The starting design is a 68-residue minibinder that lies against the bacterial enzyme 7,8-dihydroneopterin aldolase with two helices. No experiments stand behind what follows: all structures and binding effects are computational predictions.

Target sequence: MMLELTQCLKANDPPRLRASETLYVIRLKNCAFYANHGVFDEEKALGQRFHVDVELHVNALQSLENDDIRGTIDYGAVFAAIERIVSGQRRFLIEALALDMAKALCHRFTQVEAAQVTIRKPNAPIRGVLDYVEVEVRWPFA

Starting binder: GLRFRISGNDFEIIIDDPEPPIEPGIAIAEALLKALESGEISERTYNYLFRQLLMALIEARRRERRRQ

Here is the predicted structure of the unmutated complex.
Amino acid sequence: MMLELTQCLKANDPPRLRASETLYVIRLKNCAFYANHGVFDEEKALGQRFHVDVELHVNALQSLENDDIRGTIDYGAVFAAIERIVSGQRRFLIEALALDMAKALCHRFTQVEAAQVTIRKPNAPIRGVLDYVEVEVRWPFA
Amino acid sequence: GLRFRISGNDFEIIIDDPEPPIEPGIAIAEALLKALESGEISERTYNYLFRQLLMALIEARRRERRRQ
């Protein structure tokens, strides 16, 4: 009986981005991590640095108008959430890693209607001169 | 072998072994990170040297694997 009521309260599909409902944007910029993502065995063995930008599109007008911290998003919790994913399952593709983060942020913080995650790989093993490889993923898709 | 040398503010990675082992590479990677964190080298220098290390190891070890 109680389990059946809980199941009835679950959402069906994730909401699509609705521009009129995004009230403000939170950005965490240049979050630095060391992890072993990449396709090469040498990347697995040595690891390397990754830099993550997070952009959260938030709908929480009442919290802003009332200066109510209970309705806000804890920036430390956001950092911890992406840190857990970076330190978790190794990924071959940083695109996949970014998607994991974007999905997790939208699922964990219900005020977040969309998340954009950017990952920079400054040590990408590419012959040539460049500062970094960068990928960007948005969830849900526009 | 696989070595790196620090001379004042300059860093140099030397690879003169056609089959460099990965373990010295791990040690060099750890030393580079510590130098970055302590402020001994800039992030620009760190990224340059680390990328050179990673590329050199990948290229040397792939060349050796093809000969097998």

The binder's second helix makes most of the contacts. Its Phe50, Leu53, Leu54, Leu57 and Ile58 cover a patch that includes the target's Tyr34, Phe40, Leu46 and Pro125. Binder residues Asn47, Arg51 and Met55 meet the target loop running from Pro122, while Glu43 and Arg61 form salt bridges with target Arg49 and Glu42. The first helix adds contacts alongside. Each variant is compared with the template, the best design up to that point.

A29S leaves computed binding about the same. In the binder's first helix, serine rests against target Leu46 just as alanine does, and its hydroxyl brings no evident benefit. The template keeps alanine.

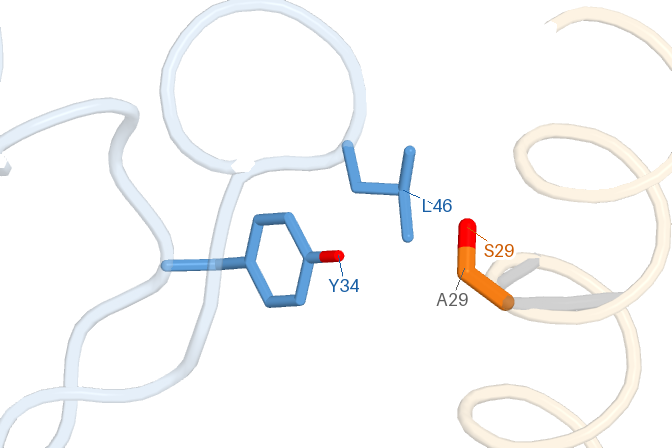
A29S beside target Tyr34 and Leu46, with the old side chain in gray, the new one in orange and target residues in blue. Dashes in these pictures mark polar contacts in a single prediction; the text follows the consensus of the predictions, so the two can differ.

R51F also has little predicted effect. The binder's arginine donates hydrogen bonds to the target backbone at Ala124, Ile126, Gly128 and Leu130, whereas phenylalanine only grazes the loop. The contacts do not explain why losing those bonds costs so little. Arginine stays.

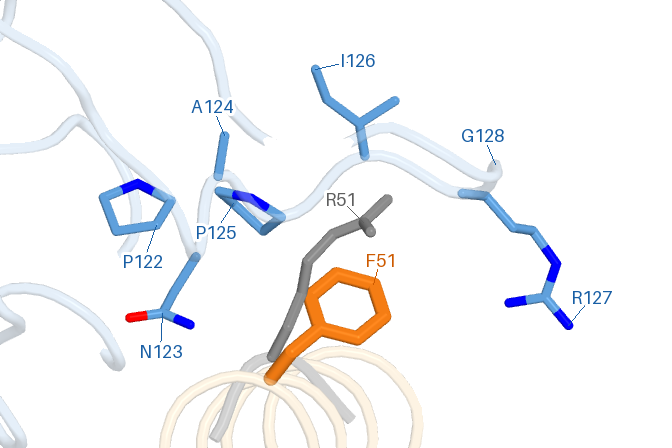
R51F and the target loop from Pro122 to Gly128.

L54V is predicted to weaken binding. Leucine reaches from the binder's second helix to target Glu42, Glu43 and Pro125, but valine merely brushes Leu46 and Pro125. It is probably too short to fill the space, and the template is unchanged.

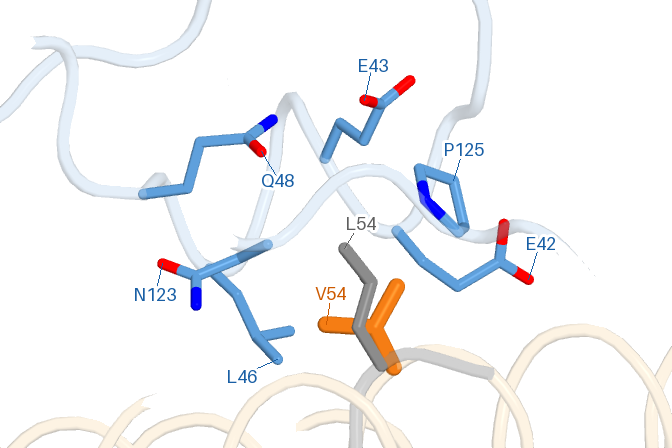
L54V among target Glu42, Glu43, Leu46 and Pro125.

With F50H, computed binding goes up. Histidine keeps phenylalanine's contacts with target Tyr34, Gln48 and Asn123, gives up Leu46, and adds a hydrogen bond to the backbone of Gly47. Nearby, binder Leu54 trades target Pro125 for Leu46 and Gln48. A ring that can both pack and hydrogen-bond seems to suit this partly polar site, and the variant becomes the template.

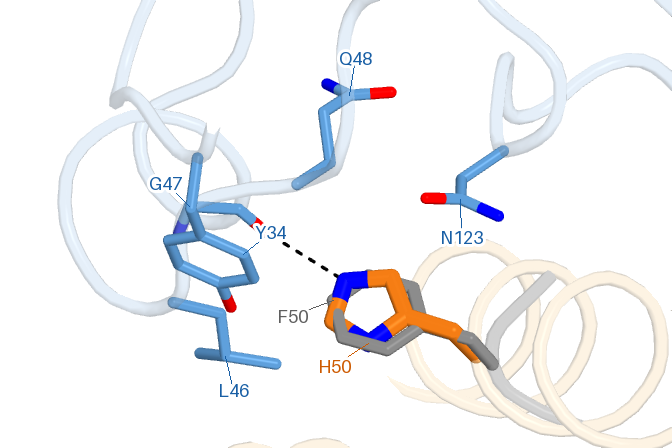
F50H with target Tyr34, Leu46, Gly47, Gln48 and Asn123.

I58Q brings a large predicted loss. Binder Ile58 nestles against target Phe40, Glu42 and Pro125, and glutamine makes only faint contact with them. A polar amide is likely a poor match for the phenylalanine and proline rings. A new salt bridge from binder Arg61 to target Asp41 does not compensate, so isoleucine remains.

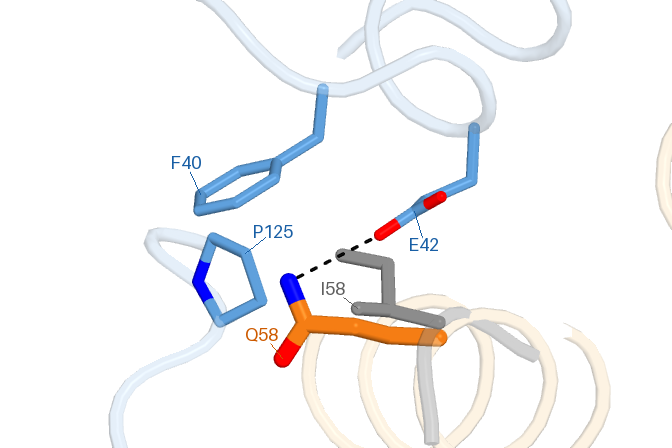
I58Q facing target Phe40, Glu42 and Pro125.

E43H/R51Y/L57R makes the modelled interaction much weaker. Binder position 43 loses its salt bridge to target Arg49 and its hydrogen bond to His51, and Arg57 loses leucine's close fit against target Leu46. Tyr51 still reaches the loop, bonding to the Ile126 backbone, while binder Arg62 ends up near the like-charged target Arg127. The damage cannot be assigned to any one replacement, and none is kept.

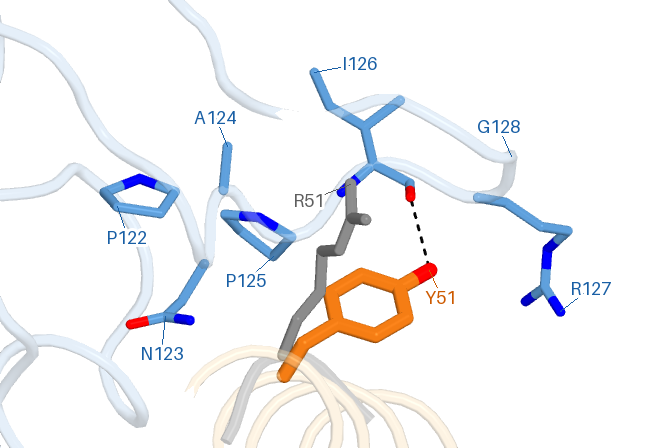
R51Y, from E43H/R51Y/L57R, along the target loop from Pro122 to Gly128.

L53R is expected to hurt. The binder's leucine sits against target Leu46, which arginine hardly reaches, and binder Ile26 loses its hold on target Ala45 and Leu46 as well. A charged group probably unsettles this nonpolar cluster. Leucine is retained.

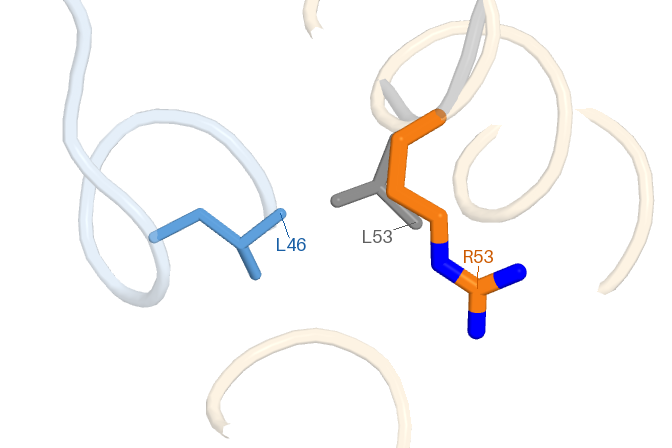
L53R next to target Leu46.

L54D sends computed binding sharply down. In the current template, Leu54 lies against target Glu42, Glu43, Leu46 and Gln48. Aspartate makes only glancing contacts, and binder His50 slips off target Tyr34. Like valine, it probably lacks the reach, and it also puts a negative charge near the target's glutamates. It is discarded.

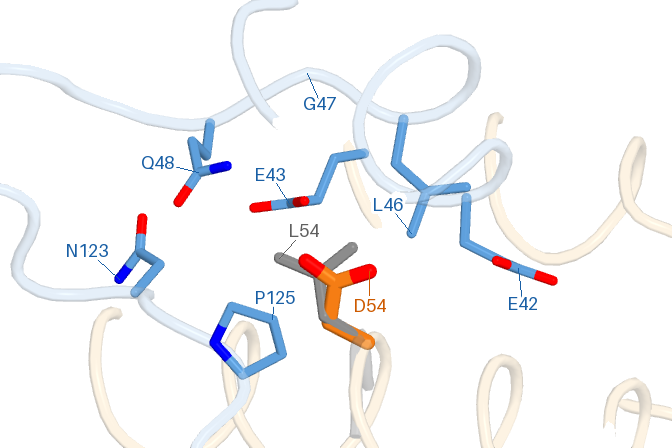
L54D among target Glu42, Glu43, Leu46 and Gln48.

I26K/E30R/R51Q gives no clear predicted change. Binder Lys26 preserves isoleucine's contacts with target Ala45 and Leu46, plausibly through its hydrocarbon stem, and position 30 stays clear of the target. Gln51 bonds to the target backbone at Ile126 and Gly128 instead of Leu130. The template stands.

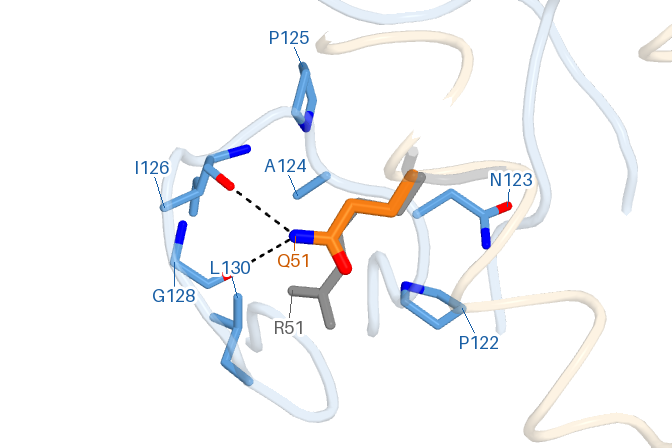
R51Q, from I26K/E30R/R51Q, near target Asn123, Ile126, Gly128 and Leu130.

R51Q alone likewise leaves the modelled interaction about as strong. Glutamine again touches target Asn123 and exchanges the Leu130 hydrogen bond for bonds to Ile126 and Gly128. The loop appears to accept a neutral partner as readily as a charged one, but with no gain, Arg51 stays.

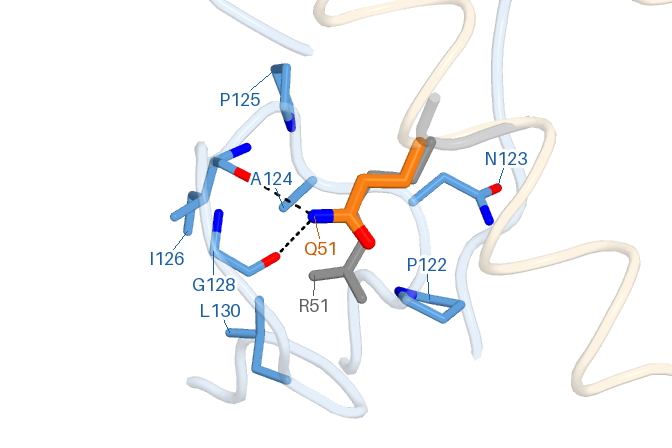
R51Q with target Asn123, Ile126, Gly128 and Leu130.

I22V/L36A/L54M is predicted to weaken binding greatly. Binder Val22 loses isoleucine's snug contact with target Glu42, Ala45 and Leu46, while position 36 is only marginally in touch with target Arg49 either way. Met54 keeps most of leucine's partners, swapping target Gln48 for Pro125. Looser packing by the first helix may contribute, but the effects cannot be separated, and all are dropped.

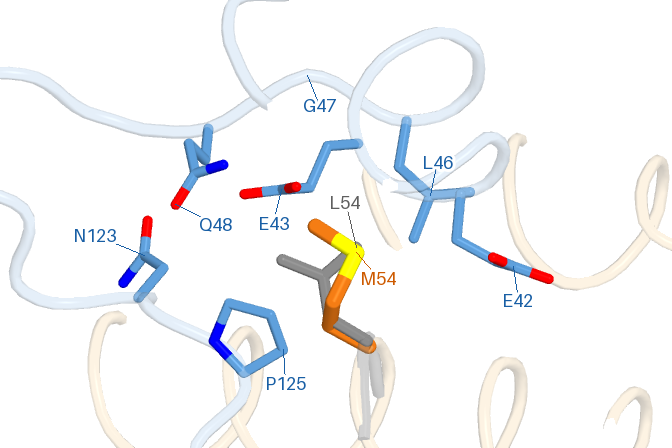
L54M, from I22V/L36A/L54M, with target Glu42, Glu43, Leu46, Gln48 and Pro125.

K34R is neutral for computed binding. This first-helix position keeps its positive charge and has no lasting contact with the target in either form. Lysine remains.

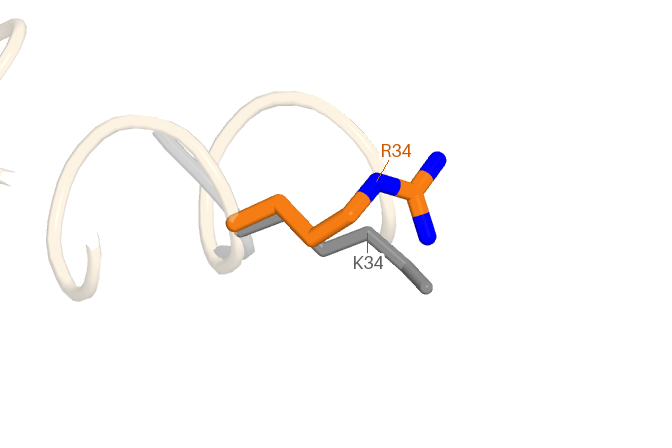
K34R, with no target residue close enough to draw.

P18I/I26K/L57A is expected neither to help nor to hurt. Position 18 lies in a binder loop that does not engage the target, and Lys26 holds target Leu46 but lets go of Ala45. Ala57 contacts target Glu42 instead of Leu46, so leucine's bulk seems dispensable in this setting. The variant is not adopted.

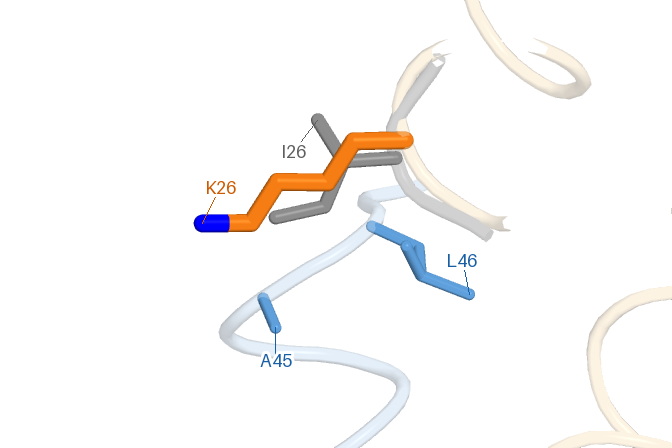
I26K, from P18I/I26K/L57A, beside target Ala45 and Leu46.

For G25Y/R51M/L57F, computed binding goes down. Binder Tyr25 gains no real grip on target Leu46, Met51 touches Asn123 without arginine's hydrogen bond to the loop, and Phe57 shifts from Leu46 to Glu42. Binder Ile22 and Ile26 also lose contact with target Leu46. The new rings may crowd this region, though no replacement is isolated. The template is unchanged.

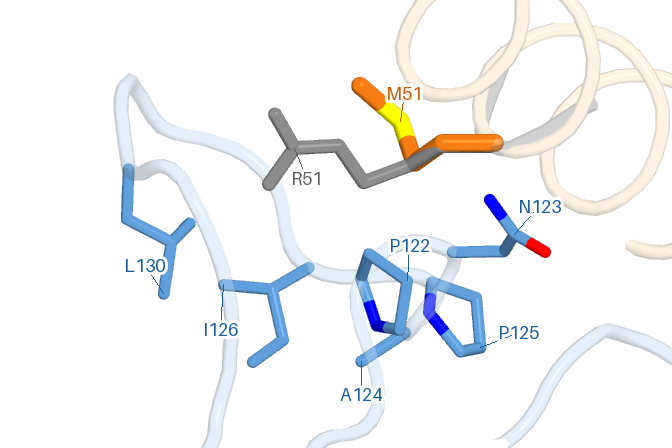
R51M, from G25Y/R51M/L57F, near target Asn123, Ala124 and Leu130.

D17M/N47D/L57V yields a predicted gain. Position 17, on a binder strand, makes no lasting target contact. Asp47 keeps asparagine's contact with target Pro122 and its hydrogen bonds to Asn123, while Val57 rests on target Glu42 instead of Leu46. Binder Arg51 adds hydrogen bonds to the target backbone at Pro122 and Asp131, perhaps steadied by the aspartate a helical turn away. The credit cannot be divided, and all three replacements enter the template.

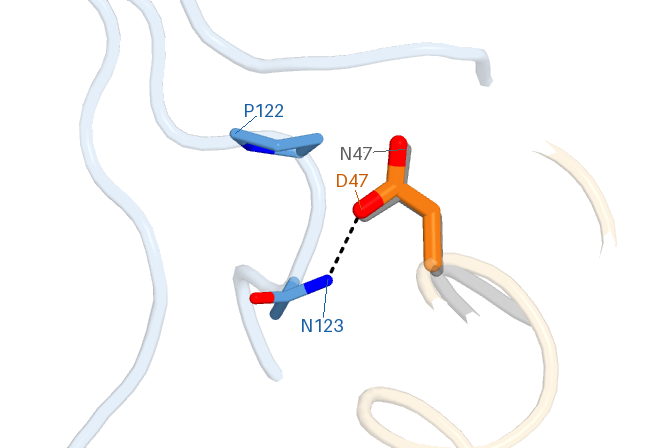
N47D, from D17M/N47D/L57V, against target Pro122 and Asn123.

P18I/D47N/V57G is expected to hurt badly. Binder position 18 still stays off the target, and Asn47 loses a backbone hydrogen bond with target Asn123. Gly57 has no side chain to lay against target Glu42, and binder Arg61 stops packing there too. Glycine may also loosen the helix, although its share of the loss is uncertain. None of these is carried forward.

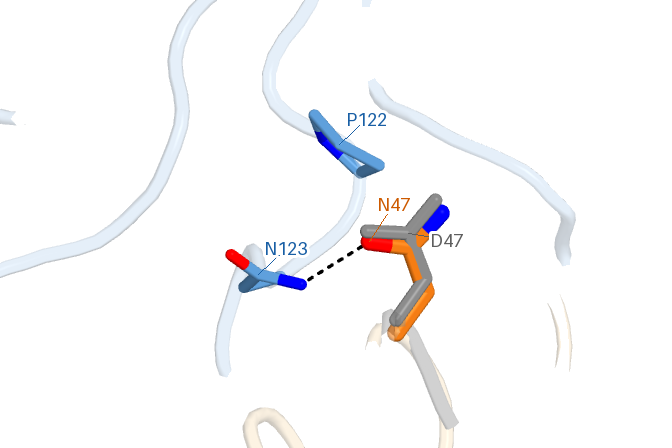
D47N, from P18I/D47N/V57G, against target Pro122 and Asn123.

With V57A/I58V/R62K, the modelled interaction gets far weaker. The smaller Ala57 and Val58 keep the same target partners, though presumably with less surface, and Lys62 avoids arginine's close approach to target Arg127. Elsewhere, binder Arg51 loses its bonds to target Pro122 and Asp131, and binder Glu59 loses a salt bridge to Arg127. Any of the replacements could contribute, and the template stays as it is.

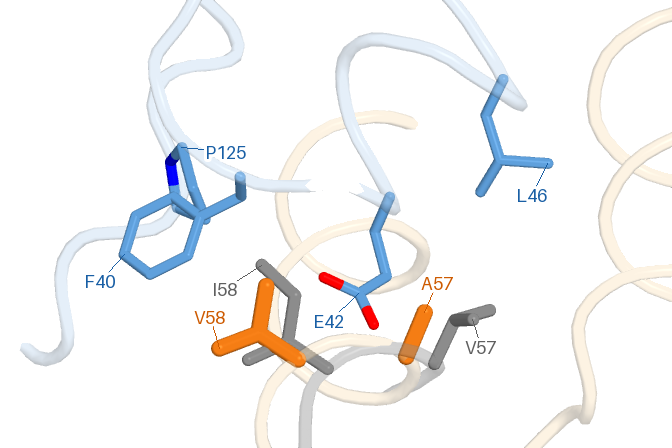
I58V and V57A, from V57A/I58V/R62K, with target Phe40, Glu42, Leu46 and Pro125.

V57H causes a large predicted loss. Histidine touches target Leu46 as well as valine's partner Glu42, yet binder Arg61 no longer packs against Glu42, and binder Arg51 loses its bonds to target Pro122 and Asp131. The ring may shift how the helix sits, so that a local contact comes at the expense of others farther off. Valine stays.

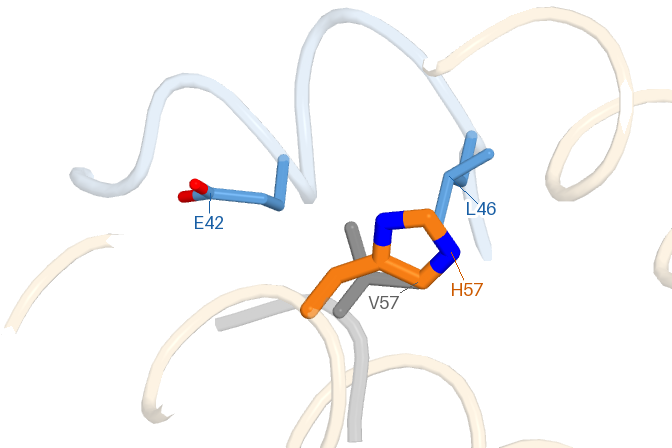
V57H beside target Glu42 and Leu46.

The best design overall is D17M/N47D/F50H/L57V. It is predicted to bind much more strongly than the starting design, and its interface is modelled with confidence.

Final binder: GLRFRISGNDFEIIIDMPEPPIEPGIAIAEALLKALESGEISERTYDYLHRQLLMAVIEARRRERRRQ

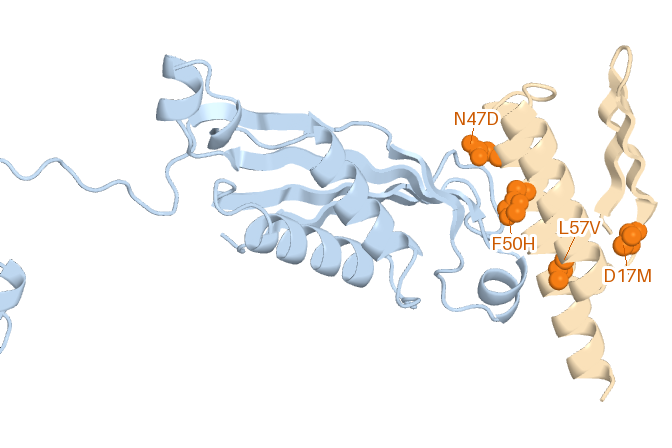
The final complex, with the target in pale blue, the binder in pale orange and side chains that differ from the start as orange spheres.

Against this target, the predictions favor a well-fitted nonpolar face on the binder's second helix. That means Leu53 against target Leu46, Leu54 among target Glu43, Leu46 and Gln48, and Ile58 against target Phe40 and Pro125. Binder Ile22 and Ile26 flank this face at target Ala45 and Leu46. At binder position 50, they prefer histidine, which keeps a ring against target Tyr34 while bonding to the Gly47 backbone.

Toward the target loop, the favored design pairs Asp47 with Arg51, although aspartate's benefit is seen only in combination and position 51 tolerates glutamine or phenylalanine in earlier templates. Compact valine at 57 is part of the same favored combination. Salt bridges from binder Glu43, Glu59 and Arg61 to target Arg49, Arg127 and Glu42 complete the interface, with their individual worth untested. The clearest things to avoid, by these predictions, are arginine at 53, a short or acidic side chain at 54, polar glutamine at 58 and a histidine ring at 57.